The starting design was a 94-residue minibinder modelled against a bacterial polymerase beta nucleotidyltransferase domain-containing protein. All structures and binding effects described here were computed, not measured.

Target sequence: MISVSEGQLKIILDIIREFVPHCEVRAFGSRYKWTAKVYSDLDLSIEGEDKLDWTLMENIQEAFQESDLPFRVDILDWNAISPEFKKVIEQGYEVIYTA

Starting design: ERYKLRVTIYFYDKDGELDYSKTYDPDQLGPFLFDENGNELTNLEDVIERAKEIAKELVEEYLFNGYSLIIYNEDGEPVFEDEDLPEYVRLRRR

The predicted pose of the binder on its target:
Amino acid sequence: MISVSEGQLKIILDIIREFVPHCEVRAFGSRYKWTAKVYSDLDLSIEGEDKLDWTLMENIQEAFQESDLPFRVDILDWNAISPEFKKVIEQGYEVIYTA
Amino acid sequence: ERYKLRVTIYFYDKDGELDYSKTYDPDQLGPFLFDENGNELTNLEDVIERAKEIAKELVEEYLFNGYSLIIYNEDGEPVFEDEDLPEYVRLRRR
Repeated sequence: MISVSEGQLKIILDIIREFVPHCEVRAFGSRYKWTAKVYSDLDLSIEGEDKLDWTLMENIQEAFQESDLPFRVDILDWNAISPEFKKVIEQGYEVIYTA
Repeated sequence: ERYKLRVTIYFYDKDGELDYSKTYDPDQLGPFLFDENGNELTNLEDVIERAKEIAKELVEEYLFNGYSLIIYNEDGEPVFEDEDLPEYVRLRRR
């Protein structure tokens, strides 16, 4: 399933460029198989050189919450999650932004 | 009549540490307002069951070691709590 429209992708990339222009951002996961005709979250992994500041992460989450996107965008810091969760993400993702 | 609920799901790693979380504010409850067939859920009990289903699906999909689920009403009071954690994880939470 296509996860976002062209206009939605523009909104997502504009927020990424504003807050984390030098990170690699990957889209992963999805529950769309069971809820394809309702609401799917968009899960994003953000990888910088080091762990991202807590305040930066909150500002990004706020920017997505205030956007016109009709679905929730959940973000995580690649450098802050468990090795087990990393392995799951590595099994299936799409790079949507790189510096 | 729509429910103004906040749903928070916490996911834990094998050491009992928070690994990931999802919070849905009232205006973002779509996954919890409709069943898997797109029918609108009309009572709190059905919304609770749907939230538990979603939490369990994500634990299986992302291989977390359990979850905690809390649903809040519009006054910020918890109206439902559930968790599916191994005892050793629960004892090690901080």

The binder's second strand ran along the target, with Thr23 making a backbone hydrogen bond to target Arg72. From this strand, Lys22 formed salt bridges with an acidic cluster on the target (Asp41, Asp43 and Asp74), and Asp19 hydrogen-bonded to target Ser82. Binder Tyr20, Tyr62, Leu63 and Phe64 covered a hydrophobic patch formed by target Phe28, Leu76, Phe85 and Val88, while binder loop residues Pro31 and Phe34 rested against target Tyr39.

## Mutant 1: K22R/L29V

Per the model, K22R/L29V probably boosted affinity for the target. Arg22 kept the lysine's salt bridges to the acidic cluster, despite lying near the positive charge of target Arg72. In a binder loop, Val29 met target Tyr39, whereas Leu29 had made no lasting contact. Binder Tyr20 also moved its hydrogen bond from target Asp43 to Asp74. The edits' contributions could not be separated here, and both were carried forward.

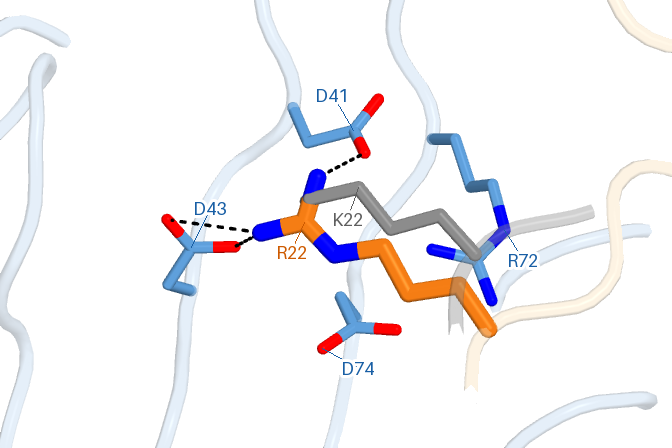
K22R beside target Asp41, Asp43, Arg72 and Asp74, with the old side chain gray, the new one orange and target residues blue. Each close-up shows one of several predicted models, with close polar atoms joined by dashes; only those that persist from model to model count as bonds in the text.

## Mutant 2: Y62Q

In silico, the affinity of Y62Q fell far below that of the best design so far. From the binder's helix, Tyr62 had lain against target Phe28, Phe85 and Val88 while hydrogen-bonding to Asp43. The mutant could not be placed reliably on the target. Glutamine can form hydrogen bonds, but probably could not replace the ring's broad hydrophobic surface.

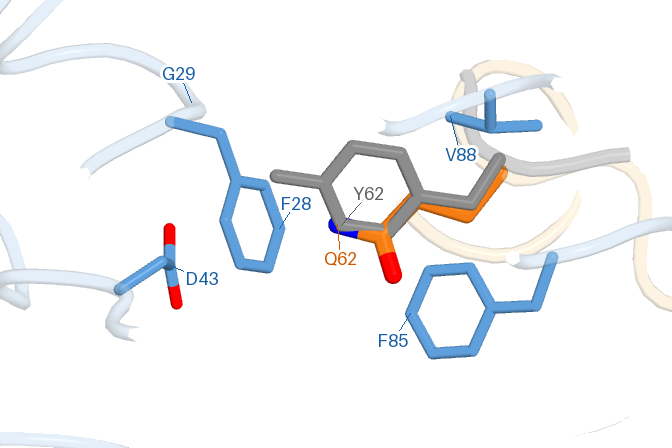
Y62Q with target Phe28, Gly29, Asp43, Phe85 and Val88.

## Mutant 3: R22V/E36D

Within the binder, R22V/E36D greatly decreased predicted affinity, and no dependable binding mode emerged. Valine is short and uncharged, so it could not reproduce Arg22's salt bridges. That was the likelier cause, since binder Glu36 had only grazed target Lys37, although neither edit was tested alone.

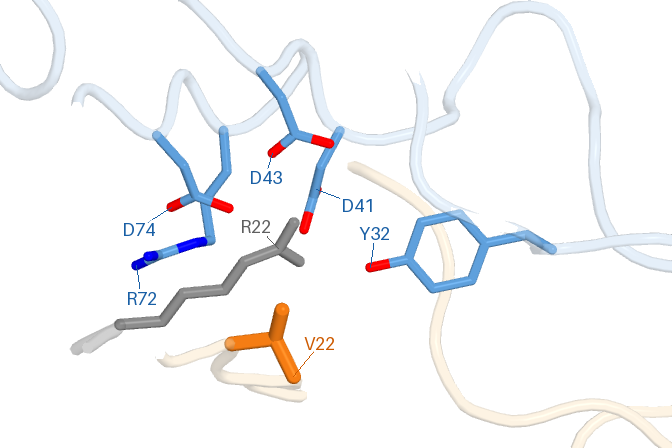
R22V with target Tyr32, Asp41, Asp43, Arg72 and Asp74.

## Mutant 4: R22Y/F34I

According to the model, R22Y/F34I probably lowered affinity by a wide margin. Tyrosine removed the positive charge facing the acidic cluster, and isoleucine replaced the ring that had rested on target Tyr39. The bound geometry was uncertain, and either loss may have contributed.

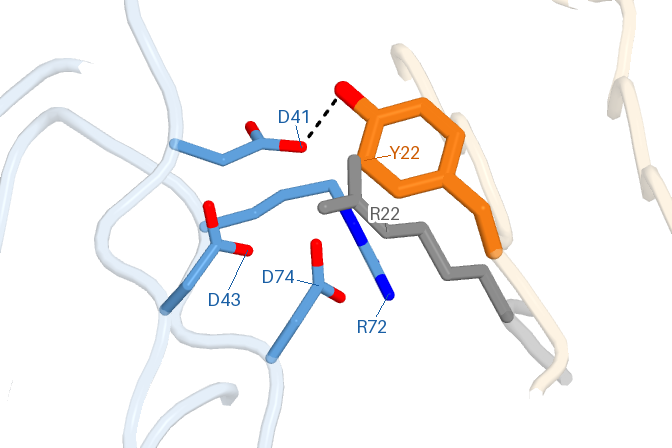
R22Y with target Asp41, Asp43, Arg72 and Asp74.

## Mutant 5: R22K/Y62K

The computed affinity of R22K/Y62K declined steeply relative to the best design so far, leaving no trustworthy structure of the complex. Lys22 had paired with the acidic cluster in the starting design, so suspicion fell mainly on Lys62, which put a charge in place of an aromatic ring at the hydrophobic patch.

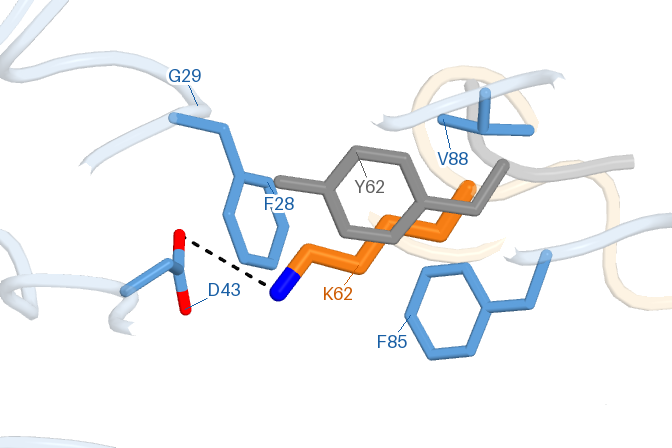
Y62K with target Phe28, Gly29, Asp43, Phe85 and Val88.

## Mutant 6: F34L

The F34L edit did not appreciably alter predicted affinity. Leu34 leaned on target Tyr39 as phenylalanine had, although binder Tyr24 lost its packing against target Asp41. This loop contact apparently did not require an aromatic ring. The edit was not kept.

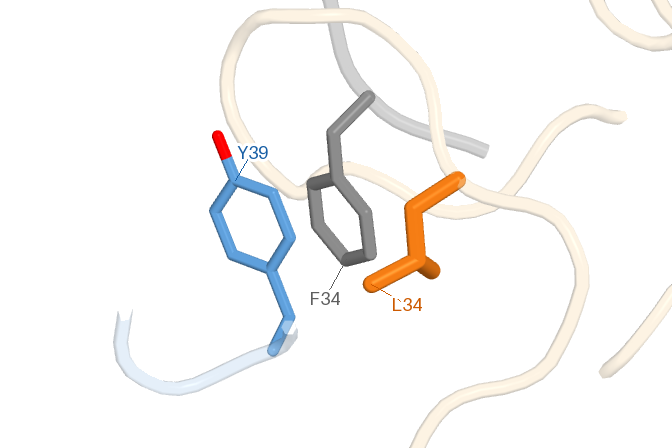
F34L with target Tyr39.

## Mutant 7: E61L

Per the model, E61L probably left affinity about the same. On the binder's helix, a salt bridge to target Lys33 gave way to leucine packing against Gly29 and Lys33, and binder Tyr62 also reached Gly29. Elsewhere, binder Lys14 left target Glu84, and binder Asp19 lost part of its hold on target Ser82. Gains and losses may have cancelled, and Glu61 was retained.

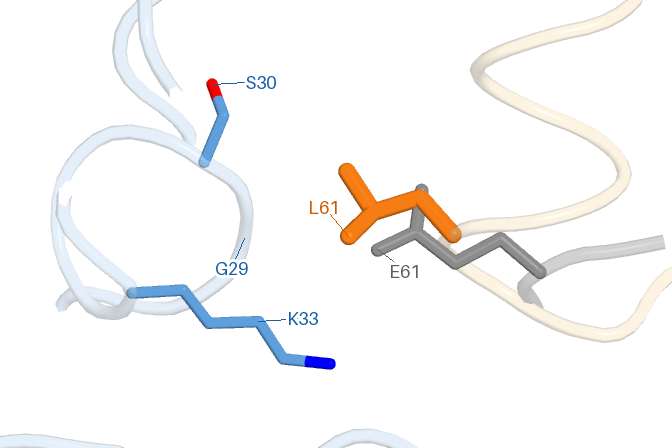
E61L with target Gly29, Ser30 and Lys33.

## Mutant 8: D19F

In silico, the affinity of D19F dropped sharply from that of the best design so far. Asp19 had hydrogen-bonded to both the side chain and the backbone of target Ser82. Phenylalanine can make neither bond and may have been too bulky for the site, though the mutant's placement was too uncertain to confirm this.

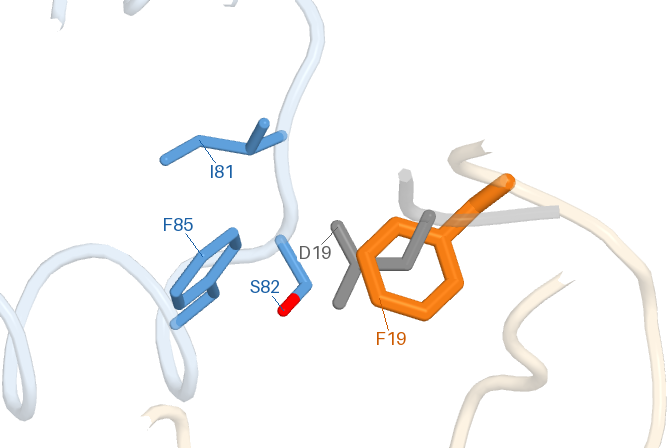
D19F laid onto the earlier design's pose, with target Ile81, Ser82 and Phe85.

## Mutant 9: D19S

Within the binder, D19S decreased predicted affinity. Ser19 still hydrogen-bonded to target Ser82, but lost the backbone bond and the packing there. Binder Lys14 and Tyr20 also stopped packing against target Glu84 and Asp74, respectively. The penalty was milder than with phenylalanine, suggesting that a small polar residue could fill part of the aspartate's role.

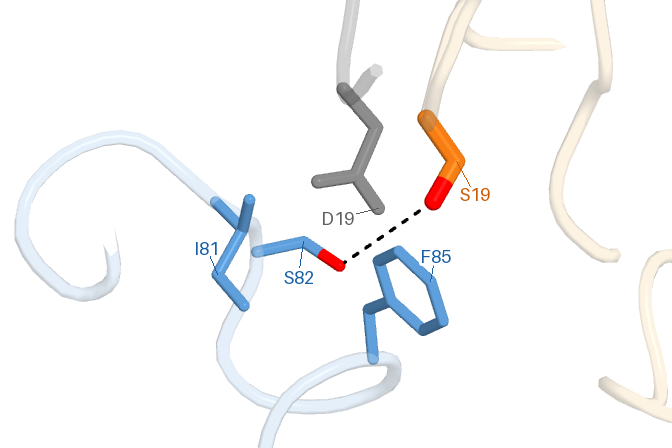
D19S with target Ile81, Ser82 and Phe85.

## Mutant 10: D13E/E61W/L63Y

The model indicated that D13E/E61W/L63Y probably lowered affinity severely, and it gave no reliable complex. Tryptophan removed Glu61's salt bridge to target Lys33, tyrosine enlarged the residue beside target Val88, and glutamate lengthened one that had only brushed target Ser82. Because E61L had given up the same salt bridge without evident cost, added bulk was a more plausible cause, but no single edit could be blamed.

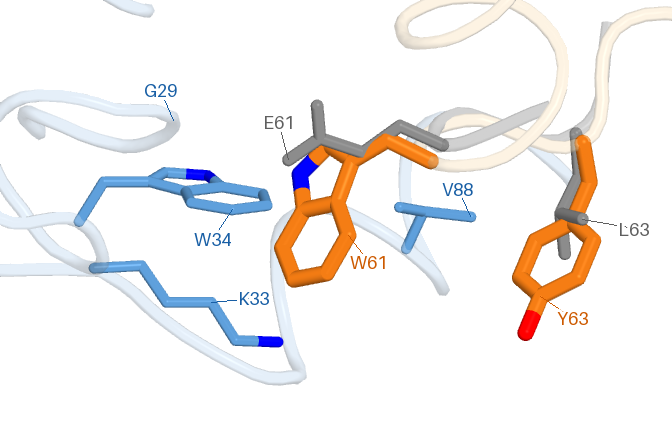
E61W/L63Y with target Gly29, Lys33, Trp34 and Val88.

## Mutant 11: F34Y/Y62L

The modelled affinity of F34Y/Y62L was far below that of the best design so far, and its bound position was unresolved. Tyr34 added a hydroxyl to the ring facing target Tyr39, while Leu62 lacked both the ring that covered the hydrophobic patch and the hydroxyl available to target Asp43. Together with the earlier edits at position 62, this suggested that hydrophobicity alone was not enough there.

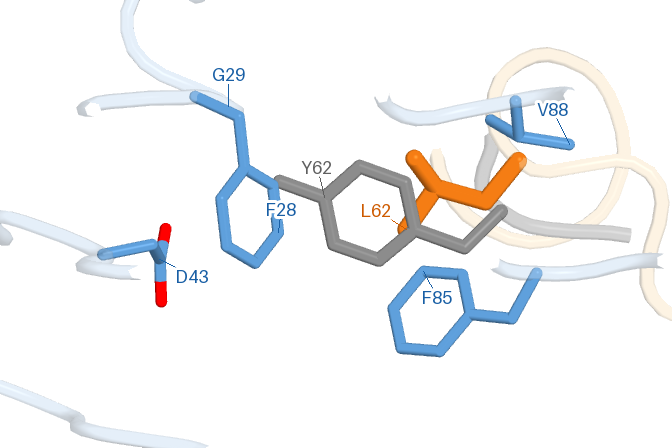
Y62L with target Phe28, Gly29, Asp43, Phe85 and Val88.

## Mutant 12: Y12F/G30N/L63Q

Within the binder, Y12F/G30N/L63Q greatly increased predicted affinity. Position 12, on the first strand, had no persistent target contact before or after, Asn30 only skimmed target Arg72, and Gln63 sat against target Val88 as leucine had. Binder Glu36 and Tyr62 gained packing with target Lys37 and Gly29, respectively, but other contacts disappeared, including the hydrogen bond from binder Tyr24 to target Asp41. These shifts did not explain so large a gain or single out an edit. All three edits were carried forward.

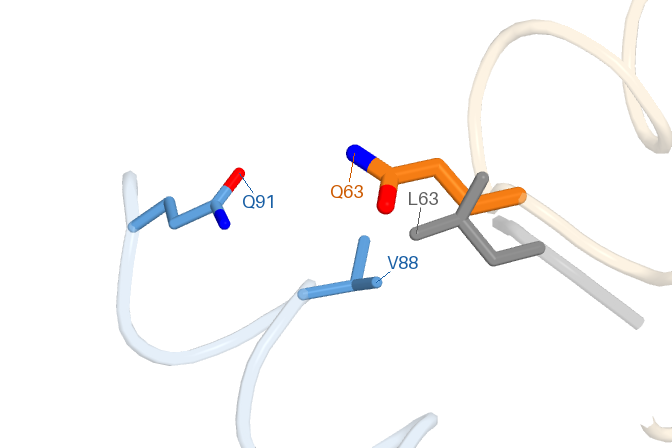
L63Q with target Val88 and Gln91.

## Mutant 13: R22K

Per the model, R22K probably lowered affinity. Lysine bridged to the same target aspartates as arginine, but binder Tyr20 lost its hydrogen bond to target Asp74, and binder Gln28 and Glu36 drew away from target Gln65 and Lys37. This isolated reversion suggested that arginine offered more than charge, perhaps because its broad guanidinium group helped to position neighbouring contacts. Arg22 stayed.

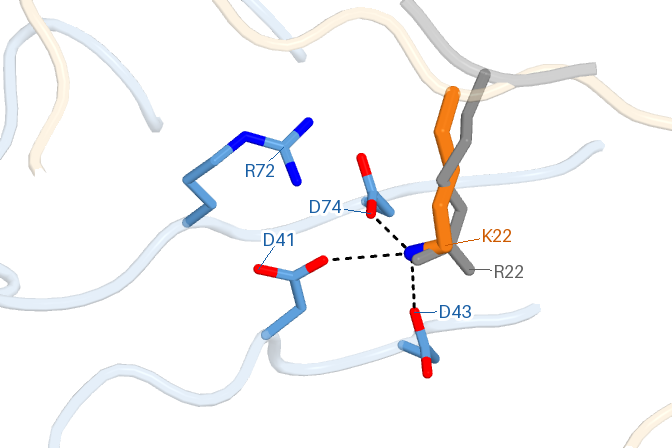
R22K with target Asp41, Asp43, Arg72 and Asp74.

## Mutant 14: D13N

In silico, the affinity of D13N improved over the best design so far. Neither residue at this loop position made sustained contact with the target. Binder Tyr20 gained packing against target Ile81, and binder Val29 against target Phe71, while binder Asp19 lost its bond to the backbone of target Ser82. Removing a negative charge may have eased repulsion from target Glu84, but the contacts gave no direct explanation. The edit was carried forward.

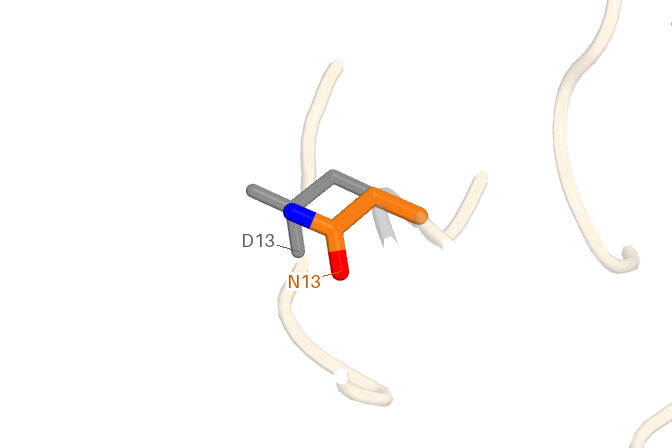
D13N, with no target residue close enough to be drawn.

## Mutant 15: R22L/E61Y/F64I

The R22L/E61Y/F64I edits markedly decreased expected affinity, and the model found no convincing bound arrangement. They removed the charges paired with the acidic cluster and target Lys33, along with a ring that had lain against target Phe85. The large loss matched the other mutants with an uncharged residue at position 22, although the accompanying edits may have added to it.

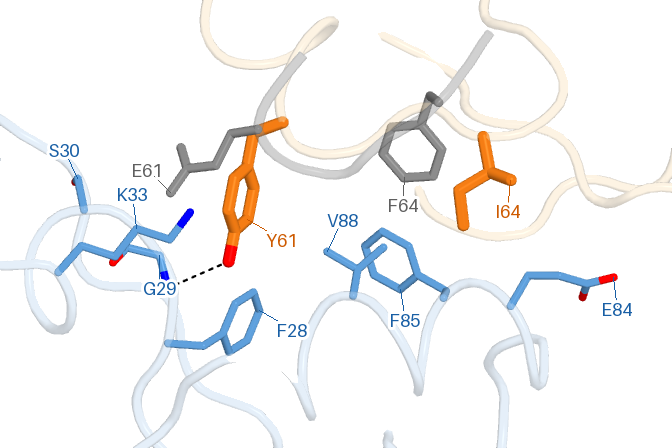
E61Y/F64I with target Phe28, Gly29, Ser30, Lys33, Glu84, Phe85 and Val88.

## Mutant 16: F34Y

According to the model, F34Y probably left affinity essentially unchanged. Tyr34 maintained the contact with target Tyr39, which binder Pro31 also touched. This tolerance pointed to Y62L as the likely source of the loss in F34Y/Y62L, albeit in a different background. The edit was not kept.

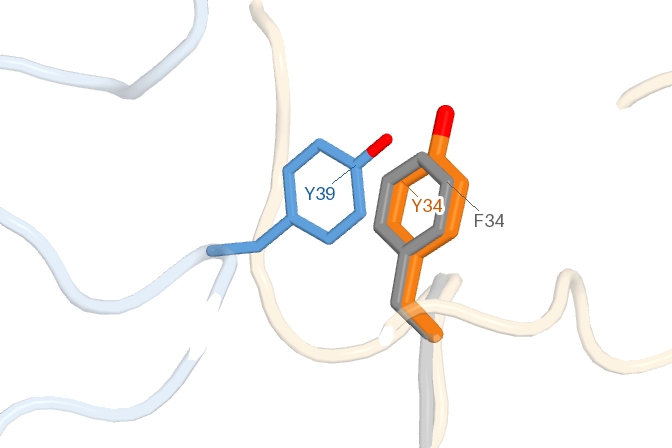
F34Y with target Tyr39.

## The final design and what the target favors

The best design overall was mutant 14, which carried Y12F/D13N/K22R/L29V/G30N/L63Q and had far higher predicted affinity than the start. In its confidently modelled interface, binder Val29 nestled against target Tyr39, Pro70 and Phe71, and binder Gln63 hydrogen-bonded to target Gln91.

Final design: ERYKLRVTIYFFNKDGELDYSRTYDPDQVNPFLFDENGNELTNLEDVIERAKEIAKELVEEYQFNGYSLIIYNEDGEPVFEDEDLPEYVRLRRR

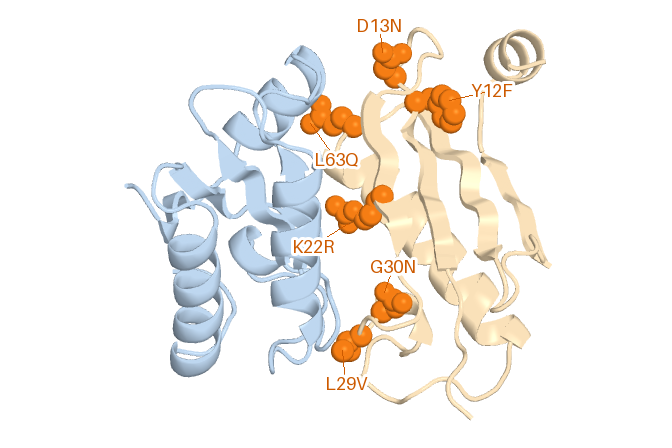
The whole final complex, with the target pale blue, the binder pale orange and side chains that differ from the start as orange spheres.

The predictions favored an interface carried by binder positions 19, 22 and 62. Position 22 called for a long, positive side chain at the target's acidic cluster, with arginine preferred to lysine. Position 62 favored tyrosine, which combined a ring for the hydrophobic patch with a hydroxyl for target Asp43, and position 19 did best with aspartate beside target Ser82. Binder Tyr20 and Phe64 supplied further aromatic cover, though neither was varied alone.

At the margins, position 34 accepted phenylalanine, leucine or tyrosine, and position 61 accepted glutamate or leucine. Neutral asparagine was preferred to aspartate at position 13, while Phe12, Val29, Asn30 and Gln63 were supported only as parts of combined edits. The predictions argued against an uncharged residue at 22, loss of the tyrosine at 62, a bulky nonpolar residue at 19 and, less certainly, large aromatics at 61 and 63.